Sequence changes in a minibinder against beta-lactamase HcpA

The target is a Eubacterium protein annotated as beta-lactamase HcpA, possibly a single domain of it. The site spans several helices and the loops between them.

Target sequence: MEQETLELLTGLAEAGDAEAMEQAADYYFYKTNKQKLSKETFDRIWSWYHTLAEQGNGHAMAVIGAMYYEGVNIKQDYTRARQWYERAAAAGDVWGINNLGYCYYYGREVDVDDQKAWNYFGRAAALGNHCGMYKIGDMYYHGRYVDQSFKKAVYWYRRAISLIDEDCPEYPNIAARIGHCALKGEGMEKDVLHALKWLQAAEYGCYQFLLRGDAFAHLSFPGVKEDLAEARALLETAIAGTRSVVQYT

Starting binder, 71 residues: MSELLLSFATLSLARVRRRSGSSGDGDDDDEAEFSKLLGKFFPDLSPEEKSKIFAAAKRSLRSYGFFRFFP

A model of the two together, with the target as the first chain:
Amino acid sequence: MEQETLELLTGLAEAGDAEAMEQAADYYFYKTNKQKLSKETFDRIWSWYHTLAEQGNGHAMAVIGAMYYEGVNIKQDYTRARQWYERAAAAGDVWGINNLGYCYYYGREVDVDDQKAWNYFGRAAALGNHCGMYKIGDMYYHGRYVDQSFKKAVYWYRRAISLIDEDCPEYPNIAARIGHCALKGEGMEKDVLHALKWLQAAEYGCYQFLLRGDAFAHLSFPGVKEDLAEARALLETAIAGTRSVVQYT
Amino acid sequence: MSELLLSFATLSLARVRRRSGSSGDGDDDDEAEFSKLLGKFFPDLSPEEKSKIFAAAKRSLRSYGFFRFFP
């Protein structure tokens, strides 16, 4: 059944059906391990995405950008990734817009430009993109381009996480931020027990990414581990305090 | 529902939403376009089956990550 459907899509894609190209290419890119595609399969989806991009497909442009950004079966190239994200953004693709924000926020073969990052993340957030939302939250949290505001950071983190389920790849990133804010009482009431719950969800997700070889998972994991250690120490102290009541009856 | 059918449906809905710019306000229009696309590749599905697949795709899309780039 599944193999027959994939063969049909591939045949239609090879005959030039754009809907079949997009469906078959997206299946391999999102629903298989794209890092382990055969050369034949990679070359096929590469060709299909370029054909779709030539036809003005902004989604295809963003995927080509992501292939360069991550180095999926090709040499990583941030400059080419950014150029493809620019084409995707010009075609109105929200992921092209969001991913340009990342390029300027982190200075990926361009200088850091907080004004550009703010504008791109803001546009992505206005279009309902949860990554743009939590990055706007980060800019408020760190006072980048805007005055620091923990309350506004937490507002945007909560908006972002409300749009996704726990299996979403970005869920651990947002959970880690909310957990940290709850632990420190930044922009929300300090609540160590709820911080632990959020941080455990983030830890679980970090292990999933590390186990599959995600290139960026190492950047946030040490912070999650430090926060977990602090949360646990605070709870242990609170528990010990409840057991100090002397009984004489 | 098979994993391939759910995957096809999820990616189809993502594509329909990208074209409309909808975040849920035009669900009726999105469902109609989704049903037409689904019927192209699965012509034997009943309208009731397509409606259930649309609901499943909506749930699946909330877990779907198109790009994982940054912490």

All structures and binding outcomes are computed from modeled complexes, and none is measured. Every mutation is in the binder, and each variant is compared with the template, the best design so far. The starting binder has no reliable modeled pose.

L4N/R18P/Y64E changes two residues in helix 1 and one in the C-terminal tail, none with known contacts. Once these mutations are made, the predicted interaction is undermined. The variant also lacks a reliable pose, so the comparison is uncertain. Proline may disrupt the helix.

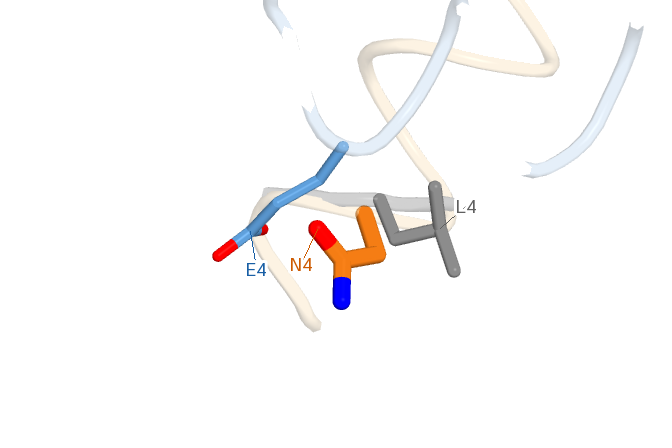
L4N near target E4, with the old binder overlaid on the new pose, the old side chain gray, the new one orange and target residues blue. Throughout, dashed lines are the polar contacts of just the one model drawn; the text follows the consensus of the predictions, so the two can differ.

E3D/S7N/F70Y also alters helix 1 and the tail of the starting binder. Our model estimates that binding is essentially unchanged. The pose remains unresolved, so little can be inferred about these positions.

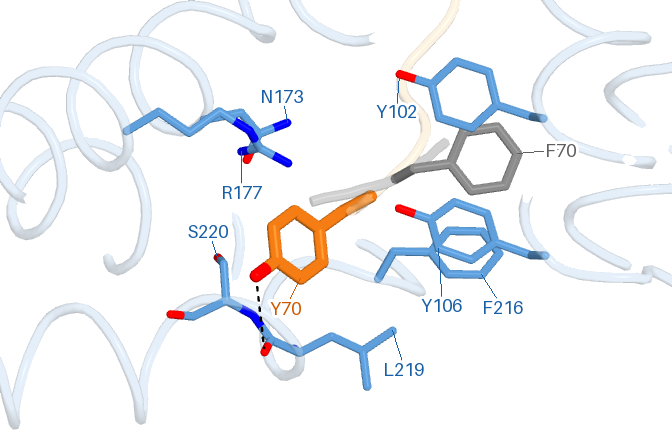
F70Y with target Y102, Y106, F216 and L219.

Consider K40R/G65S/F67G, which changes helix 2 and the tail, again without known contacts. Relative to the template, predicted affinity is greatly raised, and this variant becomes the template. A reliable pose emerges: binder R40 forms a salt bridge with target D17, binder S65 lies against target P169 and hydrogen bonds to E170, and binder G67 grazes target W95 and N99. Removing the bulky ring may let the tail settle, although no mutation can be credited alone.

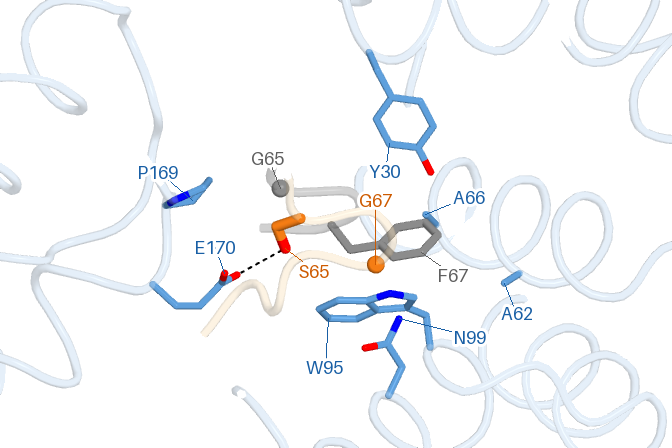
F67G and G65S with target W95, N99, P169 and E170.

S65E/R68E replaces the serine touching target P169 and E170 and an arginine paired with target D214. With both in place, the modeled interaction is severely weakened and no dependable pose remains. The new carboxylates are probably repelled by this acidic surface.

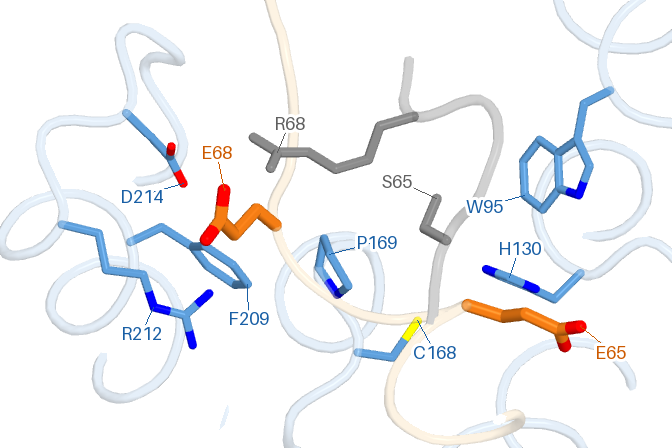
R68E and S65E, overlaid on the earlier design's pose, with target H130, P169, R212 and D214.

F8I/G67A changes a ring resting on target L9 and Q23 and the glycine beside target W95 and N99. The model estimates diminished binding. Binder A67 packs against target W95, but binder I8 only skims target T5, L9 and Q23. Binder R15 shifts from target Q23 to a salt bridge with E22. Poorer filling at position 8 is one plausible cause.

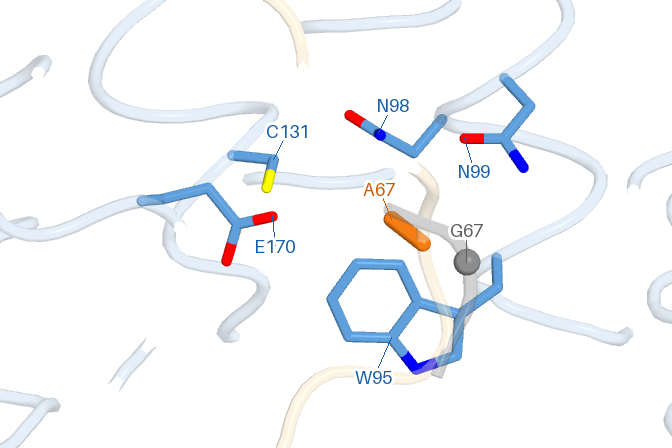
G67A with target W95, N98 and N99.

Consider L11I/R62K/S63A. Binder L11 lies on target D26 and Y27, and binder S63 on target D167. Binder R62 hydrogen bonds to the backbone of target S162 and I164 and forms a salt bridge with D165. Predicted affinity falls sharply. Binder A63 keeps its contact and I11 moves from target Y27 to Q23. Binder K62 retains a backbone link to target D165 but loses the salt bridge and the other hydrogen bonds, suggesting that lysine cannot replace arginine's branched array of donors.

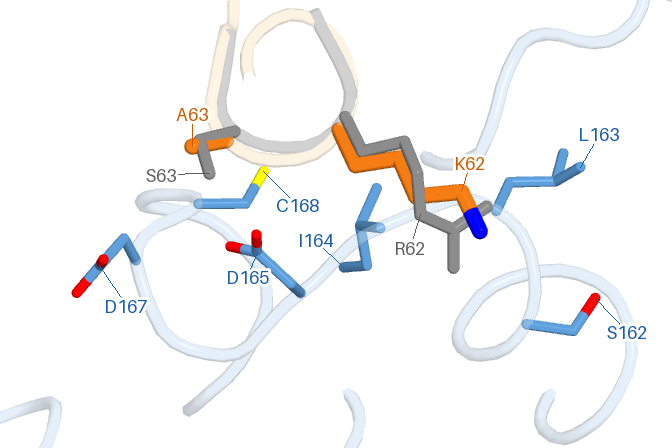
R62K and S63A with target S162, I164, D165 and D167.

R15N/R62K/R68N removes the arginines contacting target E22 and Q23, the S162–D165 stretch, and D214, respectively. Once they are replaced, the predicted interaction is badly undermined. Binder N15 hardly reaches its partners, K62 again lacks its salt bridge, and N68 relocates to target A66 and Y85. Lost reach and charge pairing probably both contribute.

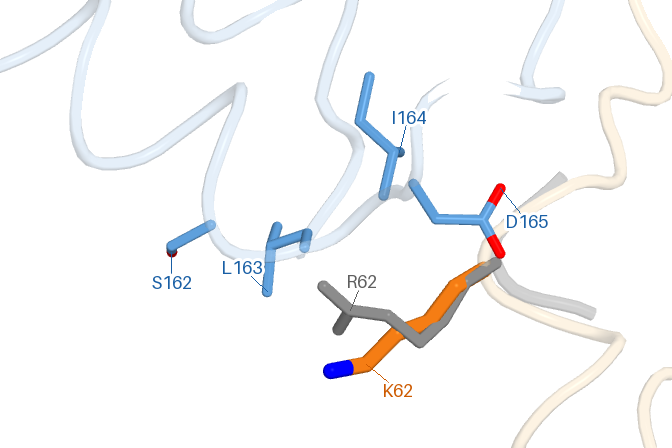
R62K with target S162, L163, I164 and D165.

S63T/F66L/F69L changes the serine on target D167 and two rings. Binder F66 packs against target Y30 and W95, with a backbone hydrogen bond to Y30, and binder F69 rests on target Y102. Our model estimates weaker binding. Binder T63 keeps its contact, L66 retains only the packing on target Y30, and binder L69 moves to target Y69 and Y85. Leucine may be too small to span the aromatic pair at position 66.

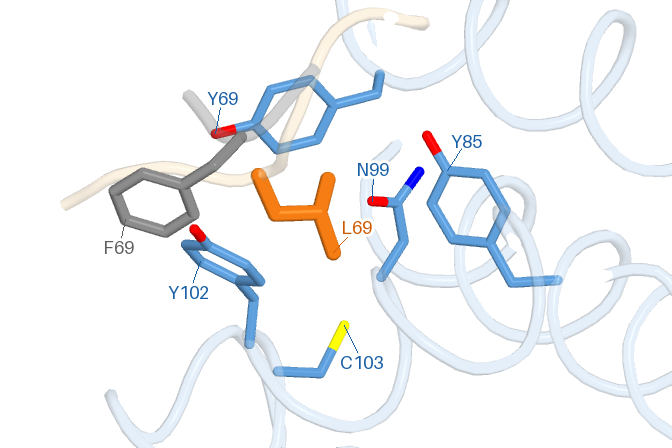
F69L, with the old binder overlaid on the new pose, near target Y69, Y85 and Y102.

Consider R19E/F66V, which replaces an arginine paired with target E19 and the ring on target Y30 and W95. Expected affinity is much lower than the template's. Binder E19 finds no stable partner, and binder V66 leaves target Y30 for A62 and V63 while still touching W95. Binder R15 also loses its contacts with target E22 and Q23, so the charge reversal may displace helix 1.

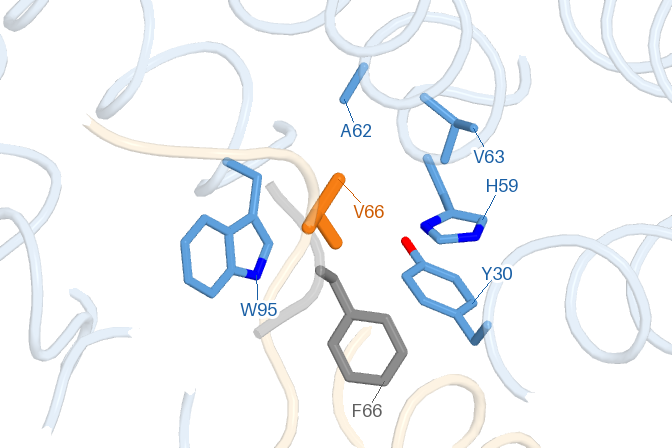
F66V with target Y30, A62, V63 and W95.

L4E/S65G changes a leucine on target E2, T5 and Y27 and the serine on target P169 and E170. Once both mutations are made, the modeled interaction is weakened. Binder E4 touches only target M1 and E2, and binder G65 has no hydrogen bond to target E170. The missing hydroxyl, or a carboxylate beside target E2, could be responsible.

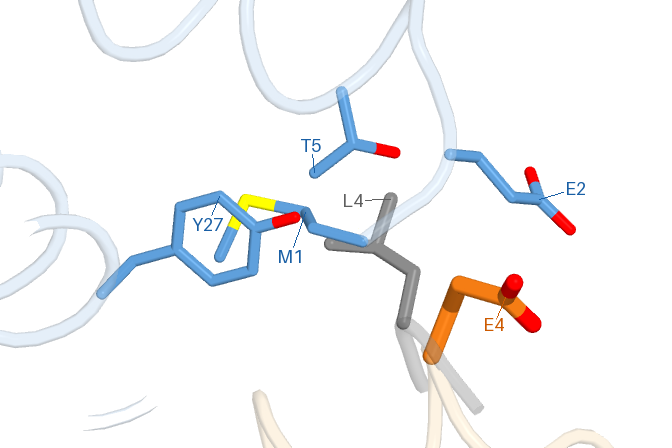
L4E with target M1, E2, T5 and Y27.

R18K/F69Y alters an arginine that bridges target E22 and D26 and leans on H59, along with the ring on target Y102. The model estimates greatly diminished binding. Binder K18 pairs with target D93 instead. Binder Y69 keeps target Y102 and adds target Y69, but binder F66 loses its hydrogen bond to target Y30. Arginine seems better shaped to span neighboring carboxylates, though the tyrosine may share the cost.

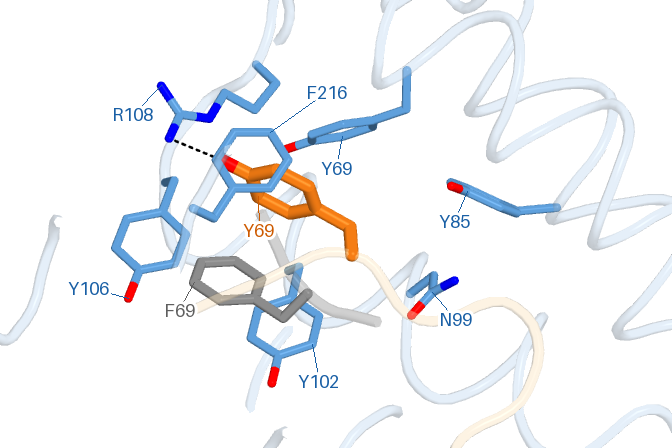
F69Y with target Y69, Y85, Y102 and Y106.

Consider L11F/F41Y, at residues lying on target D26 and Y27 and on target L9 and L12, respectively. Predicted affinity is neither appreciably raised nor lowered, and the template is kept. Binder F11 reaches target D26, Y30 and K31, while binder Y41 preserves the leucine packing. Binder R18 loses target D26 as binder R40 gains target E19, so gains and losses may cancel.

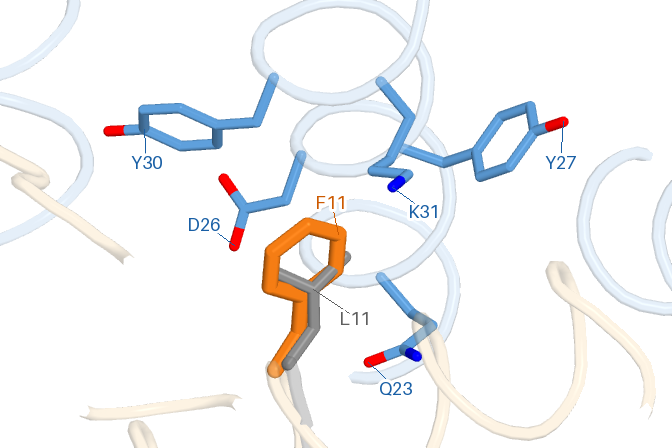
L11F with target D26, Y27, Y30 and K31.

S12A/F69P replaces a serine hydrogen bonded to target Q23 and the ring on target Y102. With these mutations, the predicted interaction is strengthened, and the variant becomes the template. Binder A12 only brushes target Q23, which now hydrogen bonds to the backbone of binder F8. Binder P69 packs against target Y102 and C131, and binder R40 and R68 gain salt bridges to target E19 and E170, respectively. Alanine may stabilize the helix while proline stiffens the tail.

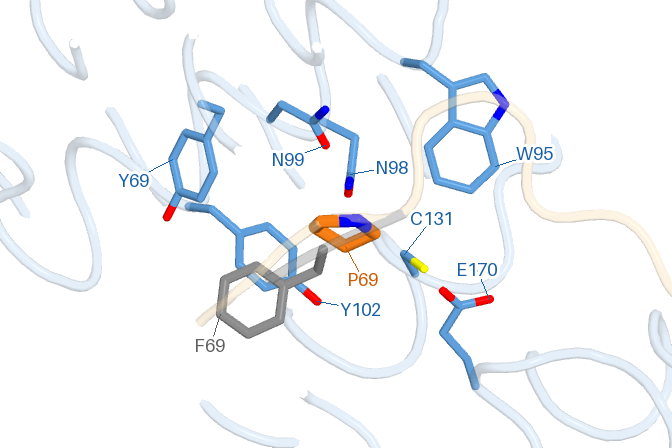
F69P with target N99, Y102, C131 and E170.

R15N/R62Q/F66Y changes the residues holding target E22 and Q23, the S162–D165 stretch, and Y30 and W95, respectively. Our model estimates a large loss of binding, and it no longer places the binder reliably. Neutral amides probably cannot replace arginines at these acidic patches. The tyrosine's effect cannot be separated.

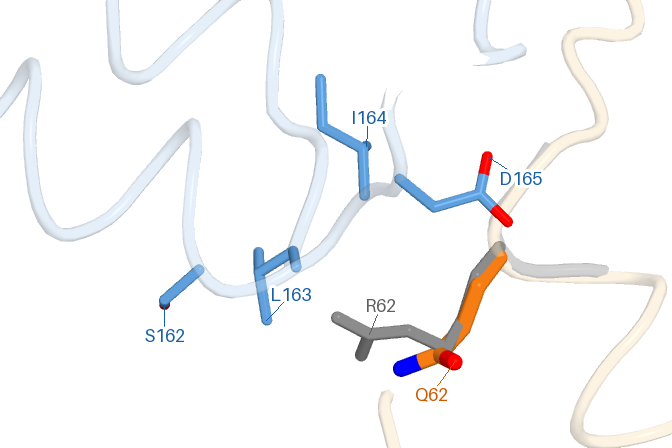
R62Q with target S162, L163, I164 and D165.

Consider L4I/L11R/A12L. Binder L4 touches target E2 and Y27, binder L11 lies on target D26, Y27 and Y30, and binder A12 is just within reach of target Q23. Relative to the template, predicted affinity is far lower, and there is no trustworthy pose. Arginine may disturb the packing on the tyrosines, or leucine may crowd target Q23.

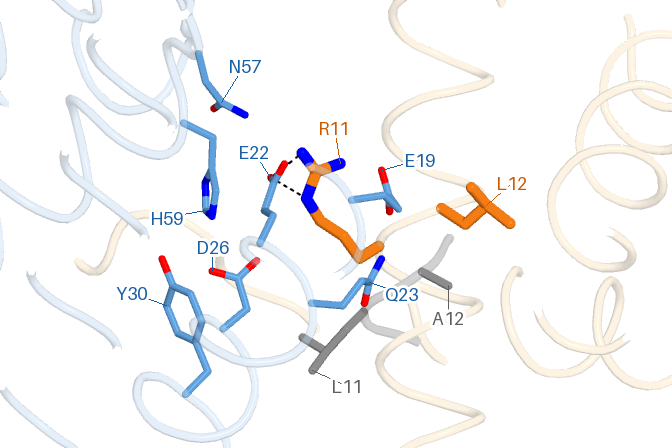
L11R and A12L with target E22, Q23, D26 and Y30.

L4Q/S7D/Y64S changes the leucine on target E2 and Y27 and two residues touching target K31, with binder Y64 also hydrogen bonded to it. Once these mutations are made, the computed interaction is strengthened, and the variant is carried forward. Binder D7 forms a salt bridge with target K31, and binder L11 now packs against that lysine. Binder Q4 touches target M1, and binder S64 grazes target H130 and C168. The new charge pair plausibly helps, even though binder R19 loses its own with target E19.

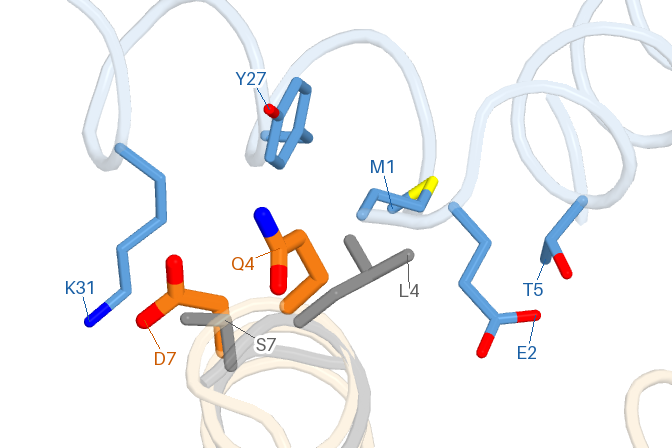
L4Q and S7D with target M1, E2, Y27 and K31.

This last variant is the best overall, with a confidently modeled interface and far stronger predicted binding than the start. It carries L4Q/S7D/S12A/K40R/Y64S/G65S/F67G/F69P.

Final binder: MSEQLLDFATLALARVRRRSGSSGDGDDDDEAEFSKLLGRFFPDLSPEEKSKIFAAAKRSLRSSSFGRPFP

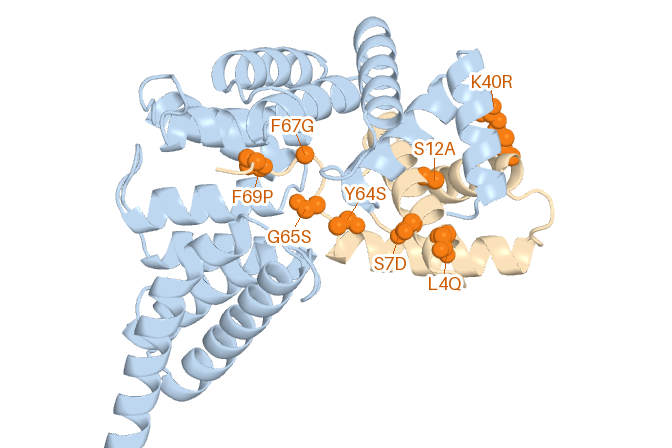
The final complex, with the target pale blue, the binder pale orange and side chains that differ from the start as orange spheres.

Because the mutations came in groups, single-position preferences remain inferences. The predictions favor arginines facing the target's acidic patches: binder R15 at target E19 and E22, R18 at E22 and D26, R40 at D17 and E19, R62 at D165 and the nearby backbone, and R68 at E170 and D214. Target K31 suits the opposite charge, supplied by binder D7.

Nonpolar packing comes from binder F8 and F41 near target L9, binder L11 on target Y27 and Y30, and binder F66 on target Y30 and W95. Positions 11 and 41 appear to tolerate phenylalanine and tyrosine, respectively. The models also favor a small residue at 12 and, in the tail, serine at 65 for target E170, glycine at 67 beside target N99, and proline at 69 against target Y102. They disfavor lysine or neutral amides in place of the interface arginines, new carboxylates facing acidic patches, and aliphatic replacements for binder F8 or F66.